Scientist: What surface does this antibody Fv cover on its target, pyridoxamine 5'-phosphate oxidase from Actinomycetes?

The target sequence is: MSARTGATSSTAPDPVLPSAEVTRAQAEASALEFLRTEAGFAQVTTLDRQGYPVTRSMTVFPATDWTIALVQRATHRRLAQWRAVPRTLVTWVGDPAPGMTNERPHVFDLGRLPSRVVAVRGDAEFMDDDWTVRTYRQHLDEQRAAGHTEAPVRTDDQVRDELVGVLIRPVRVRLEGFGHGPQSFDWTVT

The starting VH and VL sequences are: VH: EVQLVESGGGLVQPGGSLRLSCAASGFKFDIFYMNWVRQAPGKGLEWVGQIRIKDDSYTTHYAESVKGRFTISRDDSKNSLYLQMNSLKTEDTAVYYCAREKSNYPRGFDYWGQGTTVTVSS VL: DIVMTQTPLSLSVTPGQPASISCKSSQSVVGNPAYRALNWVLQKPGQSPQRLIYEISNRASGVPDRFSGSGSGTDFTLKISRVEAEDVGVYYCMQNYNGYTFGQGTKLEIK

In silico complex, binder last:
Amino acid sequence: MSARTGATSSTAPDPVLPSAEVTRAQAEASALEFLRTEAGFAQVTTLDRQGYPVTRSMTVFPATDWTIALVQRATHRRLAQWRAVPRTLVTWVGDPAPGMTNERPHVFDLGRLPSRVVAVRGDAEFMDDDWTVRTYRQHLDEQRAAGHTEAPVRTDDQVRDELVGVLIRPVRVRLEGFGHGPQSFDWTVT
Amino acid sequence: EVQLVESGGGLVQPGGSLRLSCAASGFKFDIFYMNWVRQAPGKGLEWVGQIRIKDDSYTTHYAESVKGRFTISRDDSKNSLYLQMNSLKTEDTAVYYCAREKSNYPRGFDYWGQGTTVTVSS
Amino acid sequence: DIVMTQTPLSLSVTPGQPASISCKSSQSVVGNPAYRALNWVLQKPGQSPQRLIYEISNRASGVPDRFSGSGSGTDFTLKISRVEAEDVGVYYCMQNYNGYTFGQGTKLEIK
Repeated sequence: MSARTGATSSTAPDPVLPSAEVTRAQAEASALEFLRTEAGFAQVTTLDRQGYPVTRSMTVFPATDWTIALVQRATHRRLAQWRAVPRTLVTWVGDPAPGMTNERPHVFDLGRLPSRVVAVRGDAEFMDDDWTVRTYRQHLDEQRAAGHTEAPVRTDDQVRDELVGVLIRPVRVRLEGFGHGPQSFDWTVT
Repeated sequence: EVQLVESGGGLVQPGGSLRLSCAASGFKFDIFYMNWVRQAPGKGLEWVGQIRIKDDSYTTHYAESVKGRFTISRDDSKNSLYLQMNSLKTEDTAVYYCAREKSNYPRGFDYWGQGTTVTVSS
Repeated sequence: DIVMTQTPLSLSVTPGQPASISCKSSQSVVGNPAYRALNWVLQKPGQSPQRLIYEISNRASGVPDRFSGSGSGTDFTLKISRVEAEDVGVYYCMQNYNGYTFGQGTKLEIK
């Protein structure tokens, strides 16, 4: 394991140990696990006609390359918003990692450890009907394998009529709370 | 299973009026934009106009050639689209098609009716 | 208005041979990655029009894979890799970027 840093908020020197500074690859794996097992709905932000951000809670499906798949109703206004301006933000916020907490979130300027945050800036792309049907089936199958069988099942023709597949291609990813201490990761996707 | 059936075509004199209907079945009509497209005898296709859905306040759009003379409306409870044509001209002579279009993310017109013929002549 | 210009206006093809139809727009009909507003429509003899290709290159349901669309910006192409007898008809390109306009049509016939 790597060397330890002592640059954080601790008042005592960090032990002199092989530092386990978390690599970006390790933080990505932890963040993706958090998204699959702990995080609630994603907050998906688009721009309205006047350029104001509009946020909606959504179920979305991030992949290991940080592409984000979703299949949504064709009548939803955010499709028109993406058609006008494809730039979007997808965020998830969770409880701080164990041992990292701001006990007083109402107290201004504590400078303490952040919540776990995953933020993906990306561009929406509208997918064809075949992709949309396959993606709908994949997500439905995954949901049912997890024991969730309550959702109505659409035929392929109903999917083509009623839903639109969207793939958000990442431009920039930010991870907070998945490293040691205040360590964060923020990179442009290539 | 998707069907669009136009009706109401006929012979009318210049300056007259005519109302076309399009009956829809086999799909959820109220989630689709609806369009009128016409084809003059021996000619190509010409878009006439569009009506959007309730969530878009039923906004309408028209080709310049018909603005002020044609009015598109829909009745989602009857799965029906309408084209009111006023001040008709001989240039309006055509087969008129209704065509559906996926809302908010238009992908062209995926289903078309059989057409109804409008003839404007004295 | 965005003008759509097709070439050729008429095409006669030996069965089994390829065919290619060009469509040019007077201004770009590709706005951003999420908005590619070029479609192809086929009208077979005595029939209503039917959608063939949407968003430049996506085949509509039931369209054989011998049909393909390509292009960008203002220049678009429809290709049929091996023409069959049932492919006869008039092919239109159509833009839905700003308003809706069709090309003049290309009549495809079998030699």

Colleague: It covers a patch of helices, loops and short strands. The target's Ala74 to Pro86 stretch includes the basic Arg83, while the aromatic Phe126 lies near an acidic region formed by Glu125, Asp128, Asp129, Asp161 and Glu162. Numbering is sequential along each chain, not by an antibody scheme. All structures and binding effects here are computed, not measured. Each step is compared with the parent, the best design so far.

Scientist: What does VH tyrosine 105 to threonine, in CDR-H3, do?

Colleague: Predicted affinity is higher, and this becomes the parent. The tyrosine rests against target Phe126, whereas threonine only grazes Arg83 and Val164. VL Ala34 now meets Phe126, and VL Arg36 hydrogen-bonds to its backbone, although some CDR-H3 contacts go. Removing the bulky ring may let CDR-L1 settle against the target.

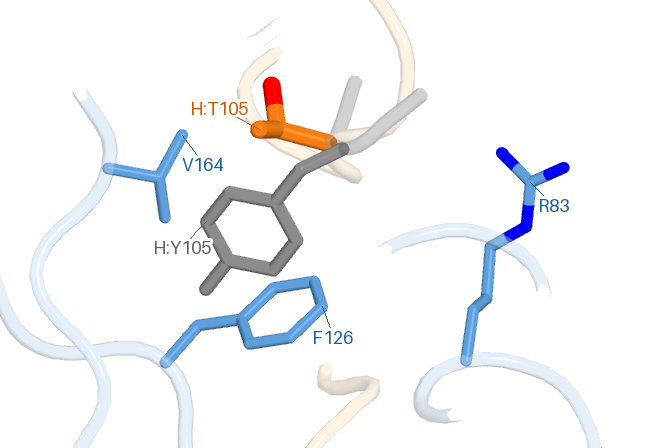
VH tyrosine 105 to threonine, with the old side chain gray, the new one orange, and target Arg83, Phe126 and Val164 blue. These views use one predicted model apiece and draw its polar contacts as dashes; some don't hold up in repeat predictions, and the text doesn't count them.

Scientist: And VH serine 103 to proline, in the same loop?

Colleague: It scores level with the parent, so serine stays. Serine only brushes target Ala74, while the proline ring packs against Ala74 and Thr75. VL Arg36 loses its bond to the target's Phe126 backbone, and the exchange brings no net benefit.

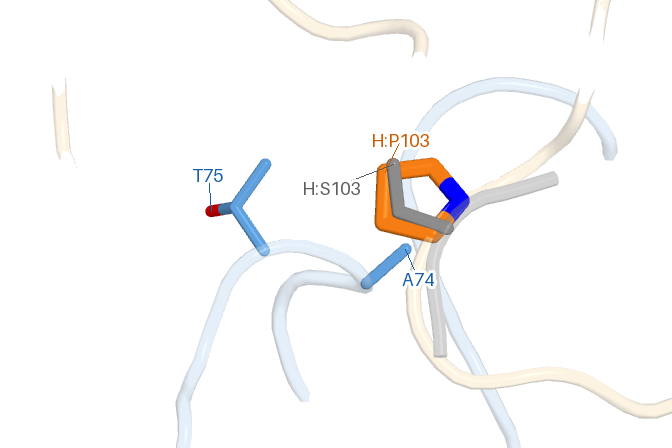
VH serine 103 to proline, beside target Ala74 and Thr75.

Scientist: What about VH isoleucine 53 to glutamine, in CDR-H2?

Colleague: Predicted affinity is about the same, and the parent stands. The polar glutamine gives up most of isoleucine's packing against target Thr75, and the VL Arg36 bond goes again. In possible compensation, VH Asp55 hydrogen-bonds to Thr75, and VH Asn104 and Pro106 engage target Arg83.

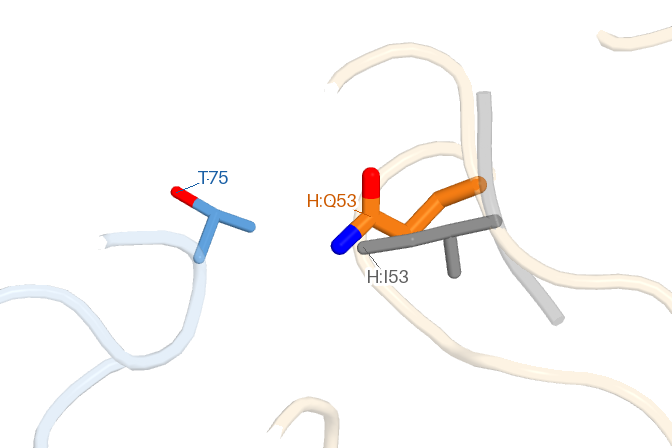
VH isoleucine 53 to glutamine, beside target Thr75.

Scientist: How does VH asparagine 104 to isoleucine, in CDR-H3, fare?

Colleague: It is expected neither to help nor to hurt, and is not kept. Asparagine hydrogen-bonds to the backbone of target Ala74 and lies against Leu79. Isoleucine's side chain cannot make that bond but covers Thr75, Leu79 and Ala80, apparently an even trade of polar for hydrophobic contact.

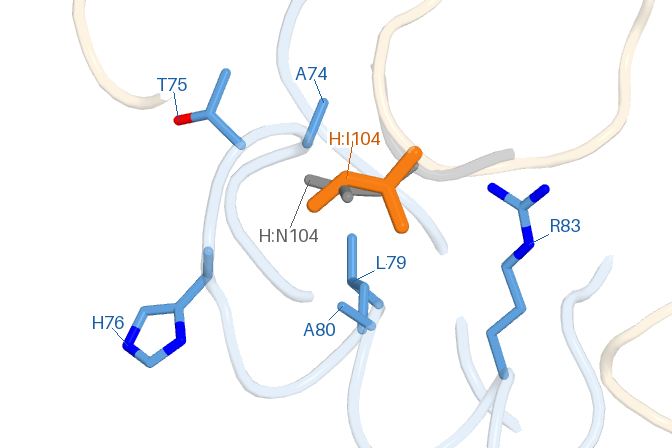
VH asparagine 104 to isoleucine, among target residues including Ala74, Thr75, Leu79 and Ala80.

Scientist: What comes of VL alanine 60 to serine, in CDR-L2?

Colleague: This variant is predicted to bind better and becomes the parent. Neither residue keeps any contact with the target. The VH Asn104 backbone gains a hydrogen bond to target Arg83, but the contacts do not explain how this replacement would help.

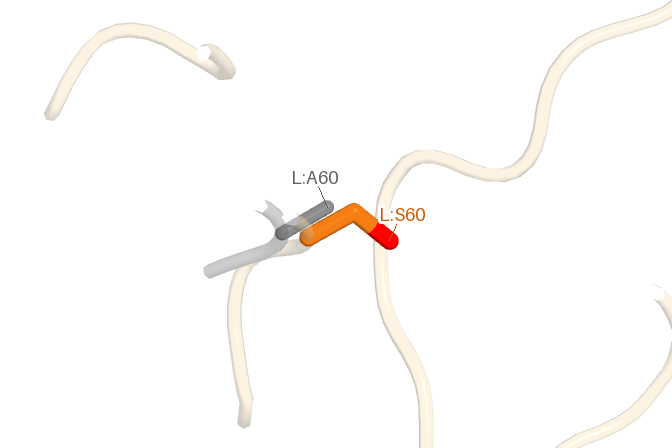
VL alanine 60 to serine, with no target residue near enough to be drawn.

Scientist: And VL alanine 34 to glycine, in CDR-L1?

Colleague: That is predicted to impair binding, so alanine stays. Alanine sits against target Trp82 and Phe126, while glycine only skims Glu125 and Phe126. VL Tyr35 picks up contact with Phe126 as VH Pro106 loses it. The methyl group probably fills a small hydrophobic space, and glycine may also loosen the loop.

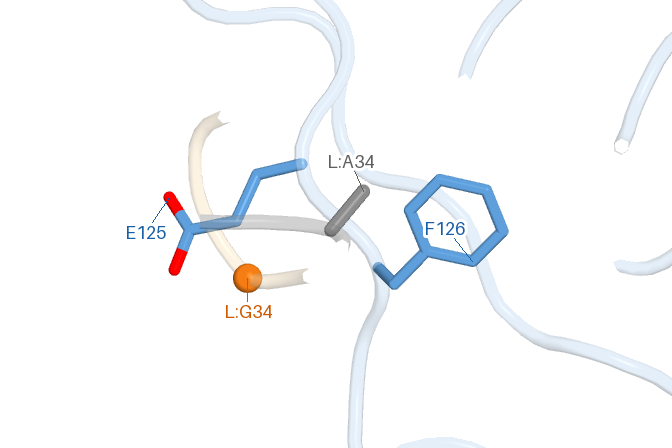
VL alanine 34 to glycine, near target Glu125 and Phe126, with the old binder overlaid on the new pose.

Scientist: What does VH serine 103 to proline do in the current parent?

Colleague: Here it scores below the parent and is dropped. Proline again meets target Ala74 and Thr75, where serine lightly touches Ala74 and Leu79. Now, however, VH Pro106 comes off target Phe126, VL Pro33 off Glu125, and VL Ala34 off Trp82. The rigid ring seems to offer little locally, so its effect may depend on what it disturbs elsewhere.

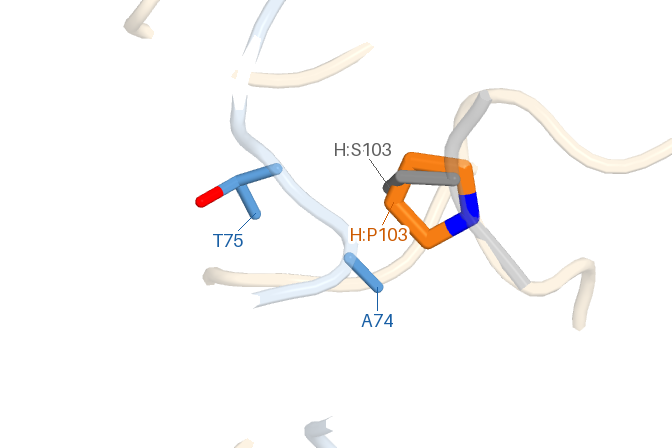
VH serine 103 to proline, with target Ala74 and Thr75.

Scientist: How about VL glutamate 55 to lysine, in CDR-L2?

Colleague: Predicted affinity is lower, and glutamate remains. It hardly reaches target Phe126, whereas lysine forms a salt bridge with Glu125. Meanwhile VL Pro33 leaves Glu125, and VL Arg36 and VH Asn104 lose hydrogen bonds to the target. The new charge pair may not repay the rearrangement around it.

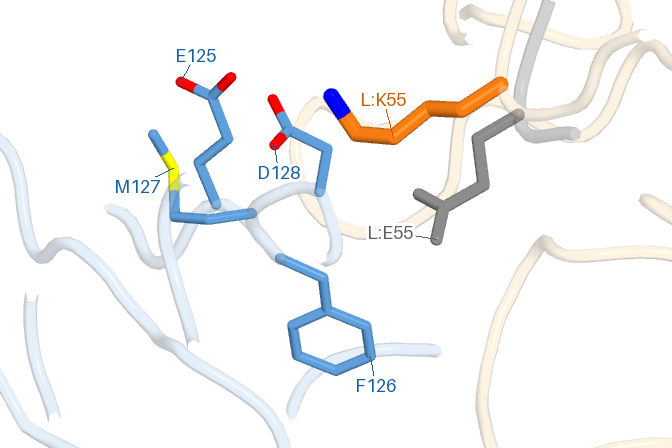
VL glutamate 55 to lysine, alongside target Glu125 through Asp128.

Scientist: What happens with VL asparagine 32 to glutamine, in CDR-L1?

Colleague: It is expected to hurt, so the parent is unchanged. Both residues lie against target Pro86, but only asparagine hydrogen-bonds to the Arg83 backbone. Glutamine's extra methylene probably carries the amide out of position, and VL Ala34 also loses target Trp82.

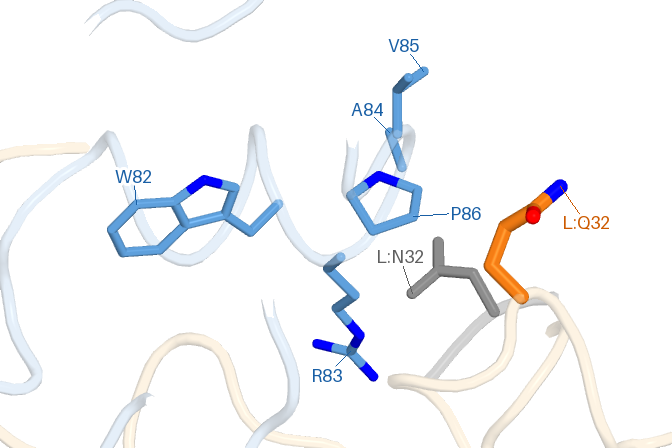
VL asparagine 32 to glutamine, alongside target Trp82 through Pro86.

Scientist: And VH arginine 100 to tyrosine, in CDR-H3?

Colleague: It is predicted to bind far worse and is discarded. Arginine forms a salt bridge with target Asp161, which the neutral tyrosine scarcely touches. The bridges from VH Lys28 to target Glu162 and from VH Lys102 to target Asp129 also disappear. VL gains contacts around target Arg83, but the result suggests that Arg100 helps hold VH on the whole acidic region.

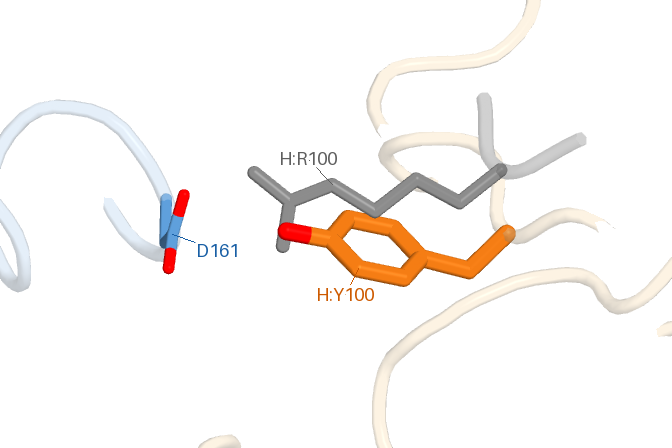
VH arginine 100 to tyrosine, beside target Asp161.

Scientist: What about VL proline 33 to isoleucine, in CDR-L1?

Colleague: Predicted binding is essentially unchanged, and proline stays. Either residue packs against target Glu125. VL Arg36 loses its bond to the target's Phe126 backbone, as in earlier neutral steps, so that bond alone seems not to be decisive.

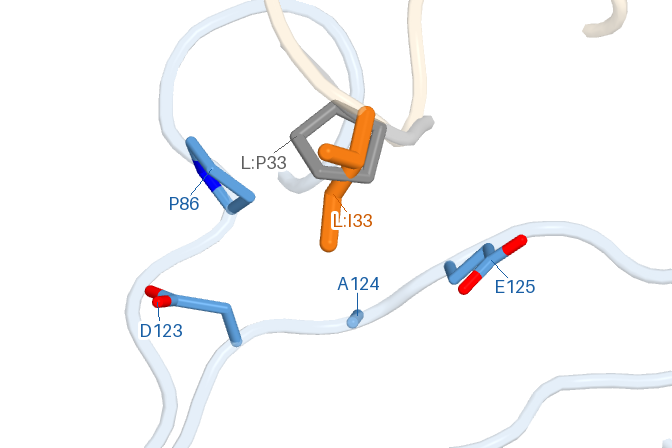
VL proline 33 to isoleucine, near target Pro86, Asp123, Ala124 and Glu125.

Scientist: How does VL tyrosine 35 to aspartate, in the same loop, fare?

Colleague: It is predicted to improve binding and is carried forward. Tyrosine simply leans on target Arg83, while aspartate keeps that contact and adds a salt bridge. The backbones of VH Thr105 and VL Asn96 now hydrogen-bond to Arg83, in place of VH Asn104. Giving this arginine a countercharge is the likely benefit.

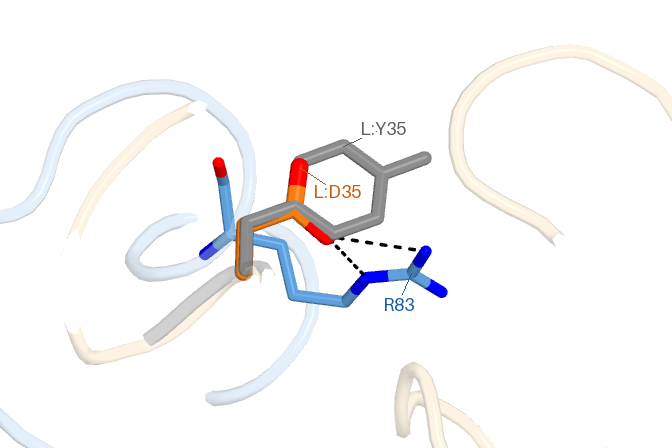
VL tyrosine 35 to aspartate, beside target Arg83.

Scientist: What does VL glutamate 55 to arginine do?

Colleague: It scores below the new parent, which stands. Arginine turns a faint contact with target Phe126 into packing and a hydrogen bond to its backbone. Yet VH Lys102 loses its bridge to target Asp129, and VH Thr105 and VL Asn32 lose bonds to target Arg83 and Trp82, respectively. As with lysine, a long positive side chain here appears to gain locally at its neighbours' expense.

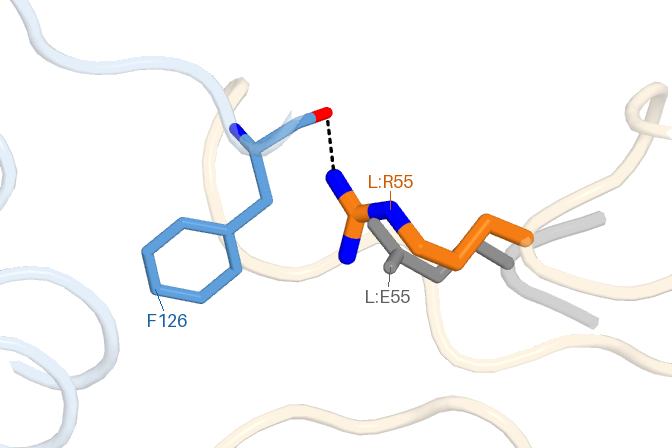
VL glutamate 55 to arginine, beside target Phe126.

Scientist: And VH asparagine 104 to valine?

Colleague: Predicted affinity is lower, so asparagine is retained. Like isoleucine, valine trades the bond to target Ala74 for packing across Thr75, Leu79 and Ala80. This time VH Ile53 loses target Thr75, VH Lys102 loses Ala74, and VH Thr105 loses its Arg83 bond. Isoleucine is neutral in an earlier parent, so the missing amide alone is an unlikely cause; the smaller size or the changed surroundings may matter.

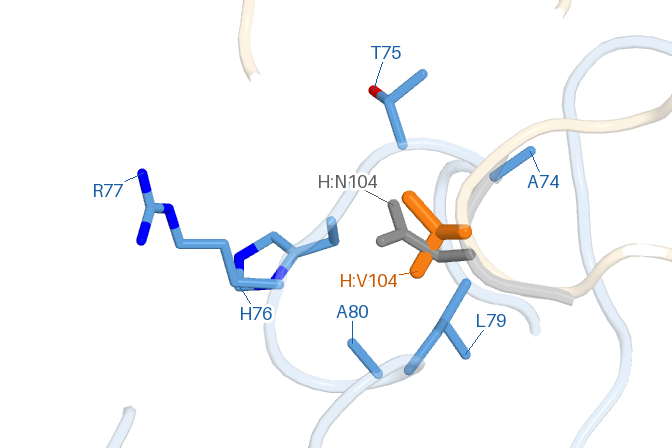
VH asparagine 104 to valine, among target residues including Ala74, Thr75, Leu79 and Ala80.

Scientist: What comes of VL proline 33 to tyrosine?

Colleague: It scores about the same as the parent and is not adopted. Both residues rest on target Glu125 and make a backbone-to-backbone hydrogen bond with Phe126. Such a bond needs no particular side chain, which may explain the tolerance here.

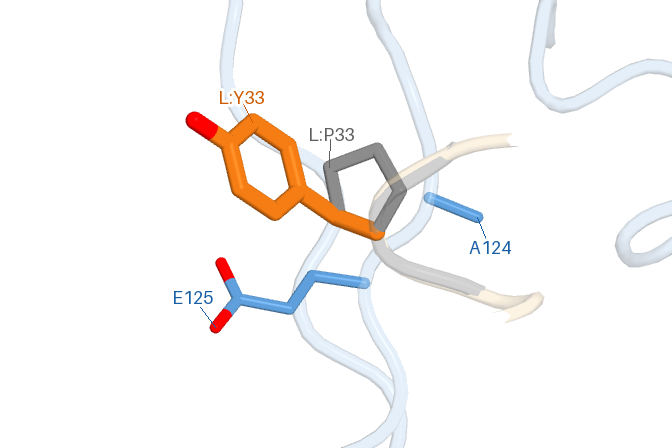
VL proline 33 to tyrosine, near target Ala124 and Glu125.

Scientist: Which design ranks highest overall?

Colleague: The one combining VH tyrosine 105 to threonine, VL alanine 60 to serine and VL tyrosine 35 to aspartate. It is predicted to bind far better than the start, with a confidently modelled interface.

Its sequences are: VH: EVQLVESGGGLVQPGGSLRLSCAASGFKFDIFYMNWVRQAPGKGLEWVGQIRIKDDSYTTHYAESVKGRFTISRDDSKNSLYLQMNSLKTEDTAVYYCAREKSNTPRGFDYWGQGTTVTVSS VL: DIVMTQTPLSLSVTPGQPASISCKSSQSVVGNPADRALNWVLQKPGQSPQRLIYEISNRSSGVPDRFSGSGSGTDFTLKISRVEAEDVGVYYCMQNYNGYTFGQGTKLEIK

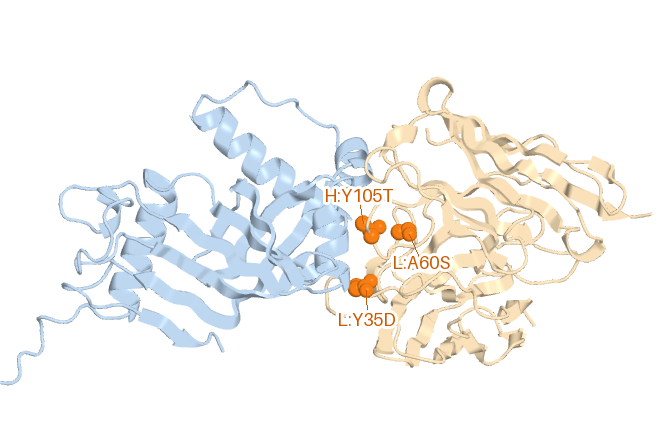
The whole final complex, with the target pale blue, the binder pale orange, and side chains that differ from the start as orange spheres.

Scientist: So what does this target want from a binder?

Colleague: The predictions favor well-placed opposite charges: VH Arg100 facing target Asp161, and VL Asp35 facing target Arg83. VH Lys102 and Arg107 also pair with target Asp129, and VH Lys28 with Glu162, though no replacement tests them directly. Near target Phe126, the predictions prefer compact threonine to tyrosine at VH 105, and alanine to glycine at VL 34. They favor the short amide of VL Asn32 for reaching the target's backbone, and serine at VL 60 for unclear reasons. VL 33 tolerates varied side chains and VH 53 accepts glutamine, while the hydrophobic replacements at VH 104 offer nothing over asparagine.

They argue against proline at VH 103, against a positive residue at VL 55 despite the nearby target acids, and most strongly against giving up the arginine at VH 100.